# A nanobody against a sensory rhodopsin transducer

The target was a sensory rhodopsin transducer from Hymenobacteraceae, or possibly one domain of it. Its binding site lay across several β-strands and their neighbouring loops, mixing hydrophobic side chains with polar and acidic ones.

Target sequence: MKSKTYGKKSWAFAGGCIPVDSTGKEPDYVSQEVLSILNTTPEEALVQLTFFYTDKEPVGGYEIKVAPQRIRMFSINDLIDPQAVPLGVPYGGVLESNVPVVVQLTRQHTGQSALALMGITVYQADGNS

Starting nanobody: QVQLVESGGGLVQPGGSLRLSCAASGSRFSFNAHGWYRQAPGKQRELVAHINVWGKIYYADSVKGRFTISRDNAKNTVYLQMNSLKPEDTAVYYCNESLFQSLRLARLLGDAGSSWGQGTQVTVSS

Folding the sequences together gives this model.
């Protein structure tokens, strides 16, 4: 019939917020939001991110590349170009890719003595499902 | 602040050609998608052509085969080559720059993440 395709070219998430405070030993216990992108295709994934805020215009132009048949995980805390995502500020995001990818967002919050970890299901935004 | 300045419009006879240009400033041109829209008097603005950063191109059926969108990242400029012009192509043509690569997502989000030029008049008549 046809080759199996995993994922979608468009994703959205809401409820992002990089925690301001961290406790515990660095670097393992740094509060962060980690974006995980799986590329199962034979082509390089060229991914664009756009962030939305409560009180200013969206900021886009964040380019992420994921090699063919690989996963890439990175902290949103580490994105600085074109500008950093502010700590402690609510945000949402839209992710667009030239090839289908699978996306997960994970929050690690260590601002209290007990660790908190949260996986966030990212919404497929291309309107076809 | 993003600015888009269209040029190249004018009066042309049916069957003629025009090349529209849109010079962008105040944005990261190569990371944005670009499009040309048009609006005739009394009609809704309609998409004419669109190109994203990965080179995927869309044309409205009414212009397919006659119009060509292209861009030059070194000059921060997007173009619309318009050939075999017809009277029904008469409209104000607007340049658009969007943060979003998917035309579907850009339409869903409306004007969020989009910037527009002031427009250039194209008139096709004898």
């Amino acid at each position: 019939m046809k080759s199996k395709t995993y994922g979608k070219k468009s994703w959205a998430f809401a409820g992002g917020c990089i925690p301001v405070d961290s406790t515990g030993k660095e670097p393992d216990y740094v509060s962060q939001e980690v974006l995980s992108i799986l590329n199962t295709t034979p082509e390089e994934a060229l991914v664009q991110l756009t962030f939305f805020y409560t009180d200013k215009e969206p900021v886009g132009g964040y380019e992420i590349k994921v090699a063919p048949q690989r996963i890439r995980m990175f902290s949103i805390n580490d994105l600085i170009d074109p500008q950093a995502v502010p700590l402690g500020v609510p945000y949402g995001g839209v992710l667009e890719s030239n090839v289908p990818v699978v996306v997960q967002l994970t929050r690690q919050h260590t601002g209290q003595s007990a660790l908190a970890l949260m996986g966030i299901t990212v919404y497929q935004a291309d309107g076809n499902s | 602040q993003v600015q888009l300045v269209e040029s190249g419009g004018g009066l042309v006879q049916p069957g003629g050609s025009l090349r529209l240009s849109c010079a962008a400033s105040g944005s990261r041109f190569s990371f944005n998608a670009h499009g040309w829209y048009r609006q005739a008097p009394g009609k809704q603005r309609e998409l004419v052509a669109h190109i994203n950063v990965w080179g995927k191109i869309y044309y409205a059926d009414s212009v397919k085969g006659r119009f060509t969108i292209s861009r030059d990242n070194a000059k921060n400029t997007v173009y619309l080559q318009m050939n075999s012009l017809k009277p029904e192509d008469t409209a104000v043509y607007y340049c658009n720059e969007s943060l979003f690569q998917s035309l579907r997502l850009a339409r869903l989000l409306g004007d969020a993440g989009s910037s527009w030029g002031q427009g250039t008049q194209v008139t096709v008549s004898s």

Numbering runs sequentially along each chain rather than following an antibody scheme. Every structure and outcome here was computed, and none rests on a binding measurement.

At the start, the nanobody's CDR1 loop met target Gly61, Asp81 and Pro82. CDR2 rested against Leu46 and the stretch from Glu96 to Asn98, while CDR3 reached Thr50, Phe52, Pro58, Val94, Glu96 and Asp126. Each round mutated the current lead and was compared with it.

## Round 1: L99W

Leu99, in the binder's CDR3, packed against target Pro58. Replacing it with tryptophan gave a predicted loss, and the starting design remained the lead. The variant had no reliable pose to inspect, though the larger ring may have been hard to accommodate in this version of the loop.

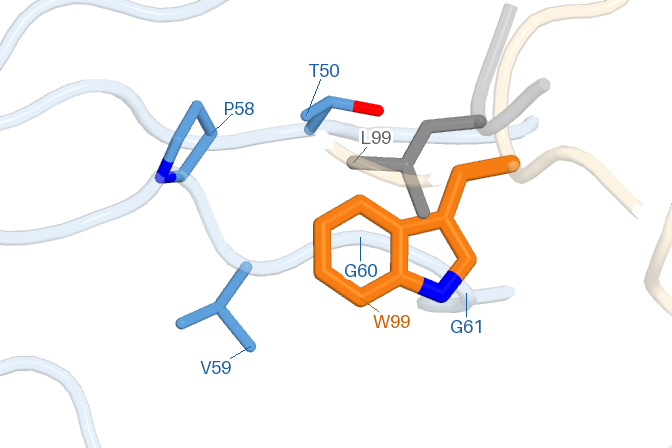
L99W is shown near target Thr50 and Pro58 to Gly61, with the old side chain gray, the new one orange and target residues blue. In every panel, a dashed line is a polar contact in that particular model; the text counts only contacts that most of the models share.

## Round 2: Y58N

The binder's Tyr58, in CDR2, had no steady contact with the target. With asparagine there, the design was expected to be a stronger binder and became the current lead. Asn58 made no steady contact either, and binder Phe100 stopped packing on target Glu96, so the contacts did not explain the gain.

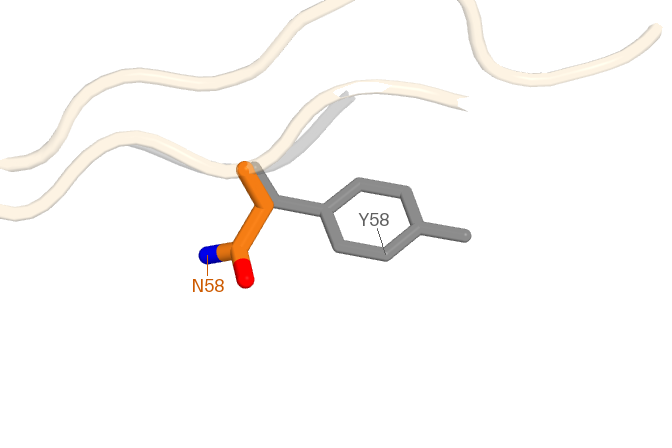
Y58N is shown with no target residue close enough to draw.

## Round 3: S102K+L105W

Both CDR3 residues met target Glu96: Ser102 through a backbone hydrogen bond, Leu105 through packing. The pair brought a large predicted loss and was dropped. No dependable pose emerged. Lysine might seem a natural partner for glutamate, but the existing bond used the backbone, and two larger side chains may have crowded it.

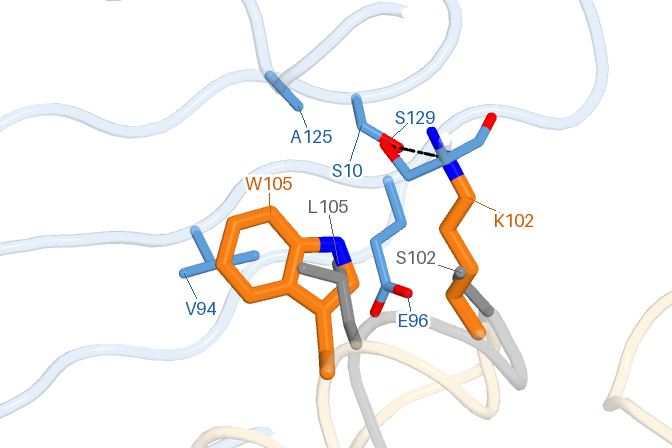
S102K+L105W is shown near target Ser10, Val94 and Glu96.

## Round 4: K56E

This mutation reversed the charge of CDR2 Lys56, which had no lasting target contact. Predicted binding was essentially unchanged, and the lead stayed. Glu56 only grazed target Lys9 and Asn98, while binder Trp54 gained a hydrogen bond to the backbone of target Leu46. Neither addition seemed to count for much here.

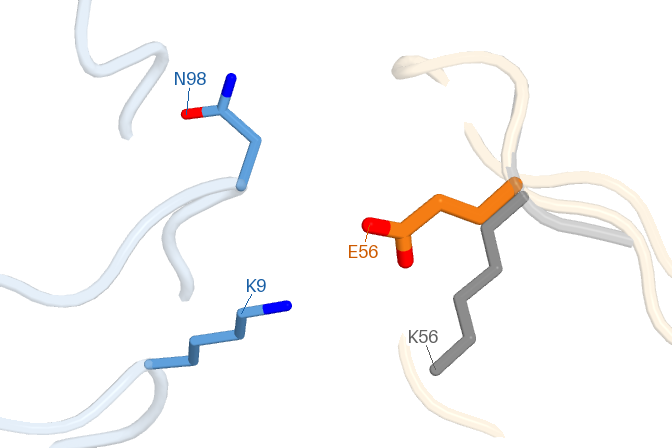
K56E is shown beside target Lys9 and Asn98.

## Round 5: R104N

In the current lead, CDR3 Arg104 just brushed target Asp126 and Asn128. The asparagine variant was expected to be a weaker binder and was set aside. Its placement was uncertain, and the loss of such faint contacts offered little explanation.

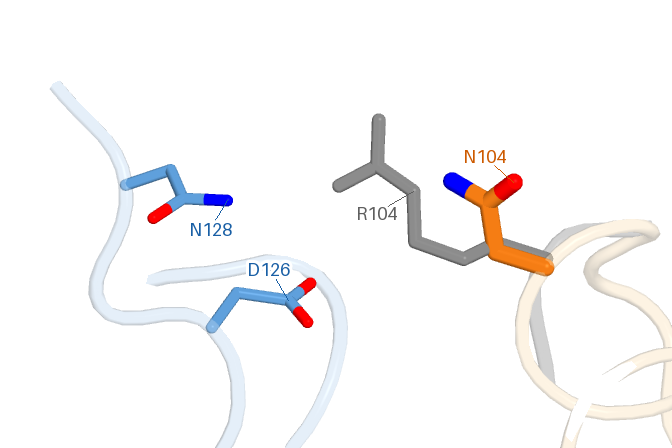
R104N is shown near target Asp126 and Asn128.

## Round 6: F31L+V53R+W54F+G55D

CDR1 Phe31 packed on target Gly61 and Glu63. In CDR2, Val53 grazed target Gln48, Trp54 lay against Leu46, Glu96, Ser97 and Asn98, and Gly55 had no steady partner. A predicted loss left the lead in place. The pose was unresolved. Shrinking Trp54 could have sacrificed packing, but the charges added on either side of it were also suspects.

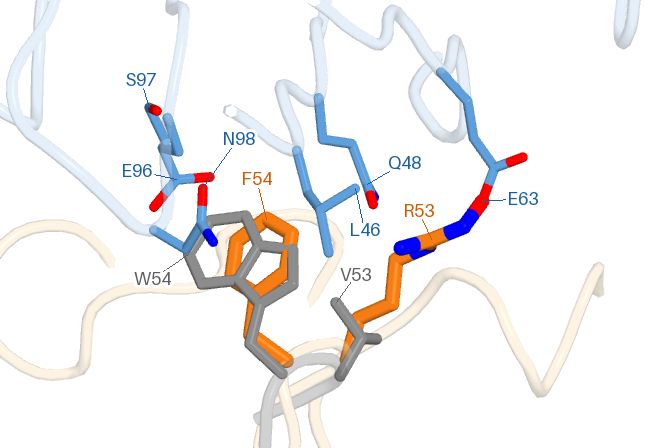
V53R+W54F is shown with target Leu46, Gln48, Glu63 and Glu96 to Asn98.

## Round 7: R28N+W54Q

CDR1 Arg28 formed a salt bridge with target Asp81 and packed on Pro82, while binder Trp54 covered the patch between target Leu46 and Asn98. This variant was expected to be a much weaker binder and was discarded. It could not be placed with confidence. Glutamine lacks tryptophan's broad, flat surface and asparagine cannot form a salt bridge, although their effects were not separated.

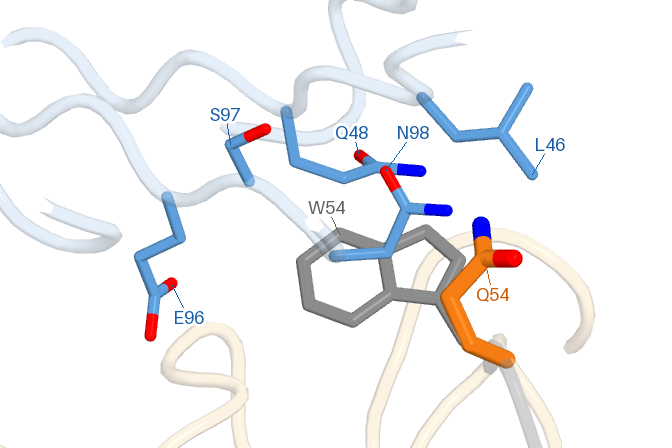
W54Q is overlaid on the earlier design's pose, near target Leu46, Gln48 and Glu96 to Asn98.

## Round 8: V53T+Q101S

Binder Val53 lightly touched target Gln48, and CDR3 Gln101 both packed on target Glu96 and made a backbone hydrogen bond to it. The predicted loss was large, so neither mutation was kept. No trustworthy pose was available. Serine can make the same backbone bond but offers less packing surface, and a polar threonine may have unsettled CDR2.

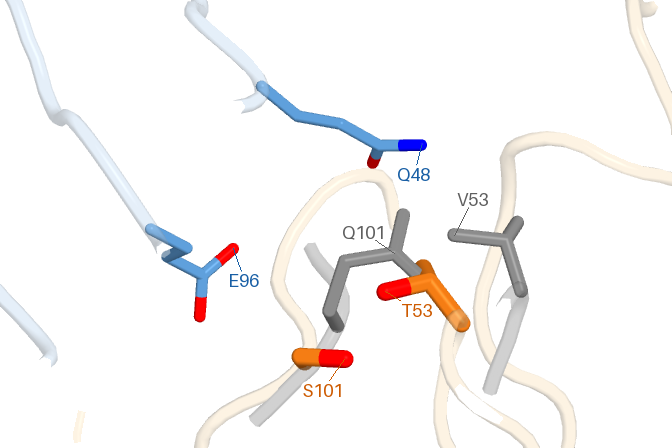
V53T+Q101S is shown beside target Gln48 and Glu96.

## Round 9: L99Y+F100R+S102Y+L105Y

In CDR3, Leu99 touched target Pro58, Phe100 packed on Thr50 and Phe52, and Ser102 and Leu105 both met Glu96. Changing them together produced a large predicted loss, and the lead stood. The binding mode became uncertain. A charged arginine on a largely nonpolar patch, surrounded by bulky new tyrosines, plausibly disrupted the loop's fit.

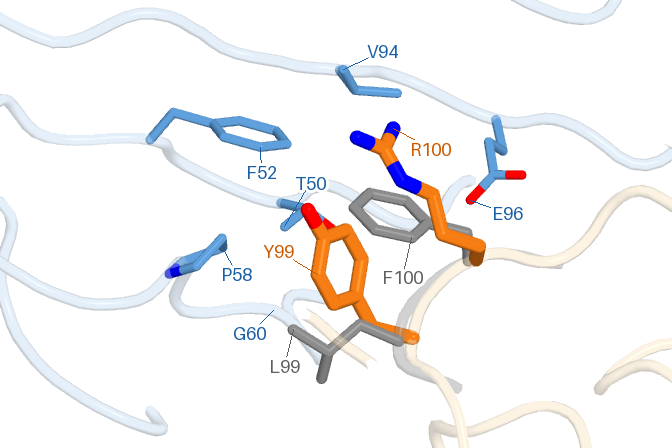
L99Y+F100R is overlaid on the earlier design's pose, near target Thr50, Phe52, Pro58, Gly60, Val94 and Glu96.

## Round 10: L99W

Tryptophan was tried again in place of binder Leu99, still packed on target Pro58, now with Asn58 present in the binder. The variant was expected to be a weaker binder and was not adopted. Its pose was again unreliable, suggesting that the distant CDR2 mutation had done little to help CDR3 accept the ring.

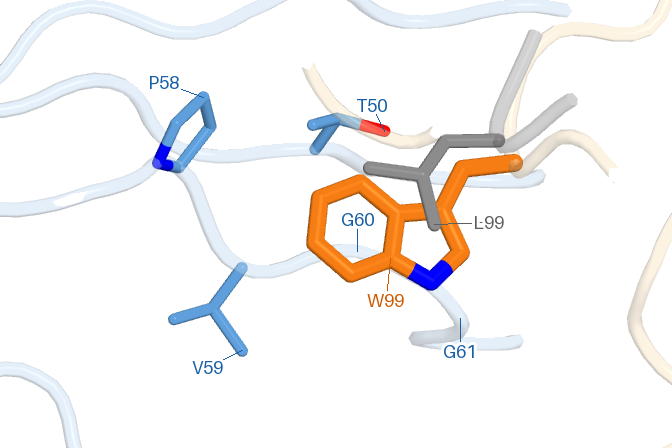
L99W is shown with target Thr50 and Pro58 to Gly61.

## Round 11: F31T+S102R+R104E+A112I

Binder Phe31 packed on target Gly61 and Glu63. In CDR3, Ser102 made its backbone bond to target Glu96, Arg104 skimmed Asp126 and Asn128, and Ala112 had no steady contact. Together the mutations gave a predicted gain, and all entered the lead.

Thr31 kept the old packing and added a backbone hydrogen bond to target Gln48. Arg102 retained the Glu96 bond and hydrogen-bonded to target Ser10. Ile112 reached target Pro58, a suitable nonpolar partner, while Glu104 had no lasting contact. The added bonds and packing probably helped, but no single mutation could be credited.

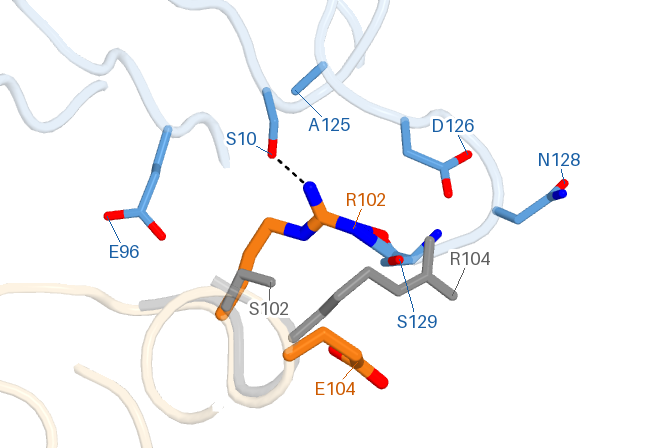
S102R+R104E is shown near target Ser10, Glu96, Asp126 and Asn128.

## Round 12: V53S+L99D

Binder Val53 sat at the edge of target Gln48, and Leu99 rested on Pro58. Making both polar led to a large predicted loss, and the lead was retained. There was no convincing pose. Aspartate is costly to strip of water against a proline ring, though Ser53 may have contributed too.

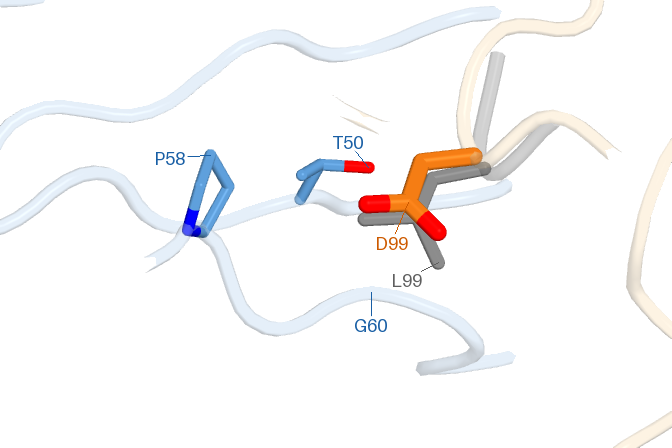
L99D is overlaid on the earlier design's pose, near target Thr50, Pro58 and Gly60.

## Round 13: K56E

The charge reversal at binder Lys56, still without a steady target contact, was repeated on the current lead. This time the design was expected to be a stronger binder, and Glu56 was carried forward. It had no steady contact either, leaving the gain unexplained. A mutation that was neutral in round 4 had mattered in a different background.

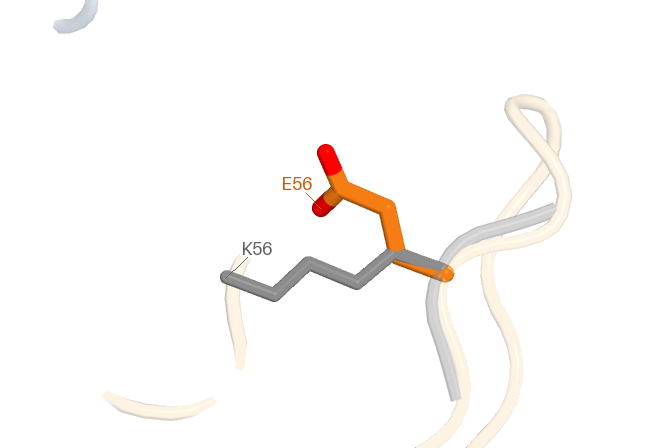
K56E is shown with no target residue within drawing range.

## Round 14: R28I+L105I

Binder Arg28 held its salt bridge to target Asp81 and packed on Pro82, and Leu105 leaned on target Glu96. The two isoleucines made no appreciable difference to predicted binding and were not kept. Ile28 preserved the Pro82 packing without the salt bridge, Ile105 packed on target Ser10 instead, and binder Leu99 lost touch with target Gly60. The salt bridge therefore looked dispensable, unless Ile105 compensated for it.

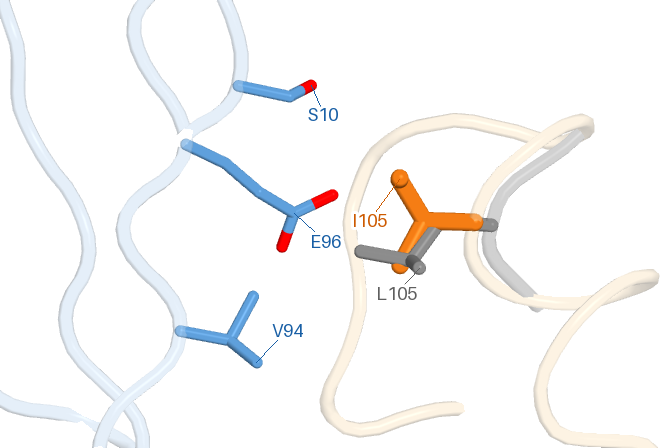
L105I is shown with target Ser10, Val94 and Glu96.

## Round 15: F100H+Q101H

Binder Phe100 now spanned target Thr50, Phe52, Val94 and Glu96. Gln101 packed on Gln48 and Glu96 and made its backbone bond to the latter. With histidine at both positions, the design was expected to be a much weaker binder, and the lead stayed.

His101 reproduced glutamine's contacts, but His100 kept only Phe52, and binder Thr31 lost its packing on target Gly61 and Glu63. This pointed to position 100, where a smaller, more polar ring probably covered the patch poorly, although neither mutation was tested alone.

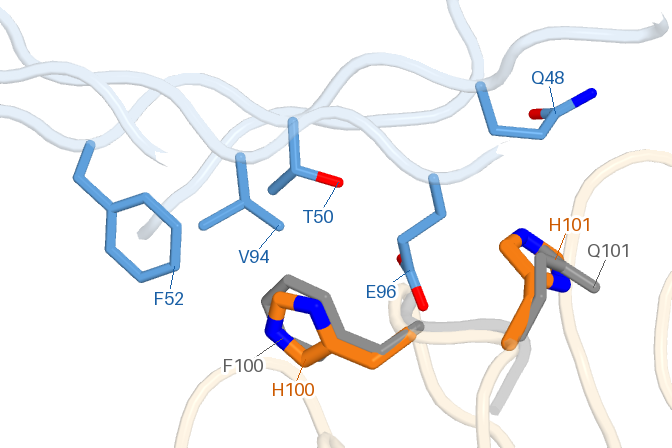
F100H+Q101H is shown against target Gln48, Thr50, Phe52, Val94 and Glu96.

## Round 16: L99W+A106I

By now binder Leu99 packed on target Thr50, Pro58 and Gly60, while CDR3 Ala106 had no steady contact. The result was a predicted gain, and this variant became the current lead.

Trp99 kept leucine's partners and added target Val59, and Ile106 made no lasting contact. Binder Thr31 lost target Gly61, and Phe100 lost Phe52 and Glu96. A flat ring can lie well against backbone left exposed by glycine. Since L99W alone had twice given predicted losses, it may have needed Ile106 or the mutations adopted in between.

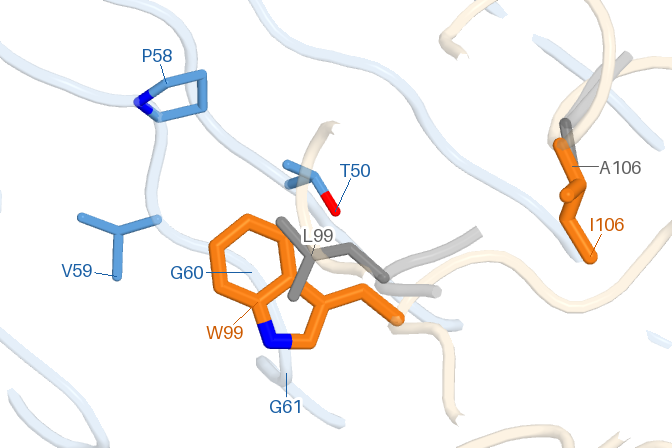
L99W+A106I is shown with target Thr50 and Pro58 to Gly61.

## Round 17: V53L+W54L+L105I+I112L

Binder Val53 grazed target Gln48, and Trp54 hydrogen-bonded to the Leu46 backbone while packing on Leu46 and Glu96 to Asn98. Leu105 touched target Glu96, and Ile112 packed on Phe52 and Pro58. A large predicted loss ruled out the set. The pose was uncertain, but W54L was the likeliest cause: the other swaps were conservative, whereas this one removed both the aromatic surface and the ring's hydrogen-bond donor.

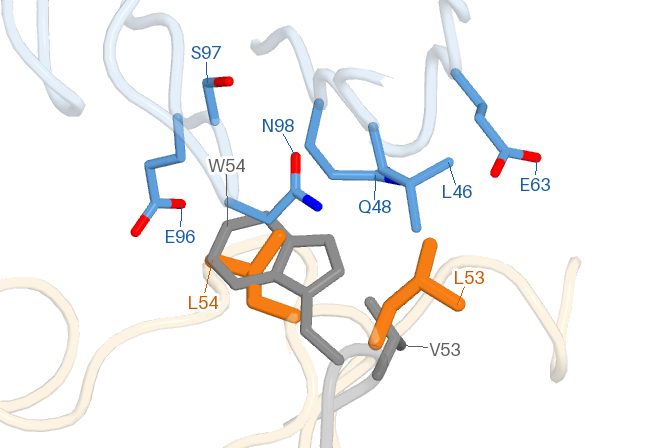
V53L+W54L is shown near target Leu46, Gln48, Glu63 and Glu96 to Asn98.

## The final design

The lead from round 16 was the best overall, carrying F31T+K56E+Y58N+L99W+S102R+R104E+A106I+A112I. It was expected to be a much stronger binder than the start, although its modelled interface was only moderately confident.

Final nanobody: QVQLVESGGGLVQPGGSLRLSCAASGSRFSTNAHGWYRQAPGKQRELVAHINVWGEINYADSVKGRFTISRDNAKNTVYLQMNSLKPEDTAVYYCNESWFQRLELIRLLGDIGSSWGQGTQVTVSS

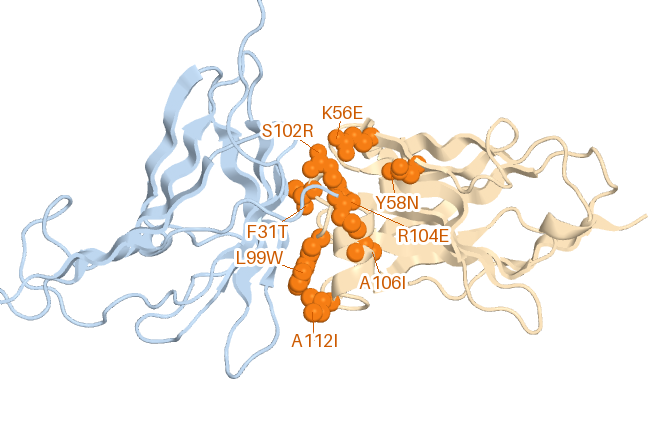
The final complex is shown with the target pale blue, the binder pale orange and side chains that differ from the start as orange spheres.

## What this target wants from a binder

The predictions favored tryptophan at binder position 54, covering target Leu46 and Glu96 to Asn98. Every replacement accompanied a predicted loss, though always alongside other mutations. The same caveat applied to keeping Val53.

They also favored hydrophobic CDR3 side chains over target Thr50, Phe52 and Pro58 to Gly60, supplied in the end by Trp99, Phe100, Leu109 and Ile112. Trp99 was favored only in the later background, together with Ile106.

Target Glu96 was held by backbone hydrogen bonds from binder Gln101 and Arg102, with packing from Gln101 and Leu105. Arg102 also bonded to the backbone of target Ser97, but sat close to the like-charged Lys9. In CDR1, a small Thr31 sufficed against target Glu63, and position 28 could meet Pro82 with arginine or isoleucine. Binder Glu56 and Asn58 were favored for reasons the contacts did not reveal.

The predictions argued against shrinking Trp54, placing charge at 99 or 100, using a more polar ring at 100, or combining an aromatic at 105 with a larger residue at 102.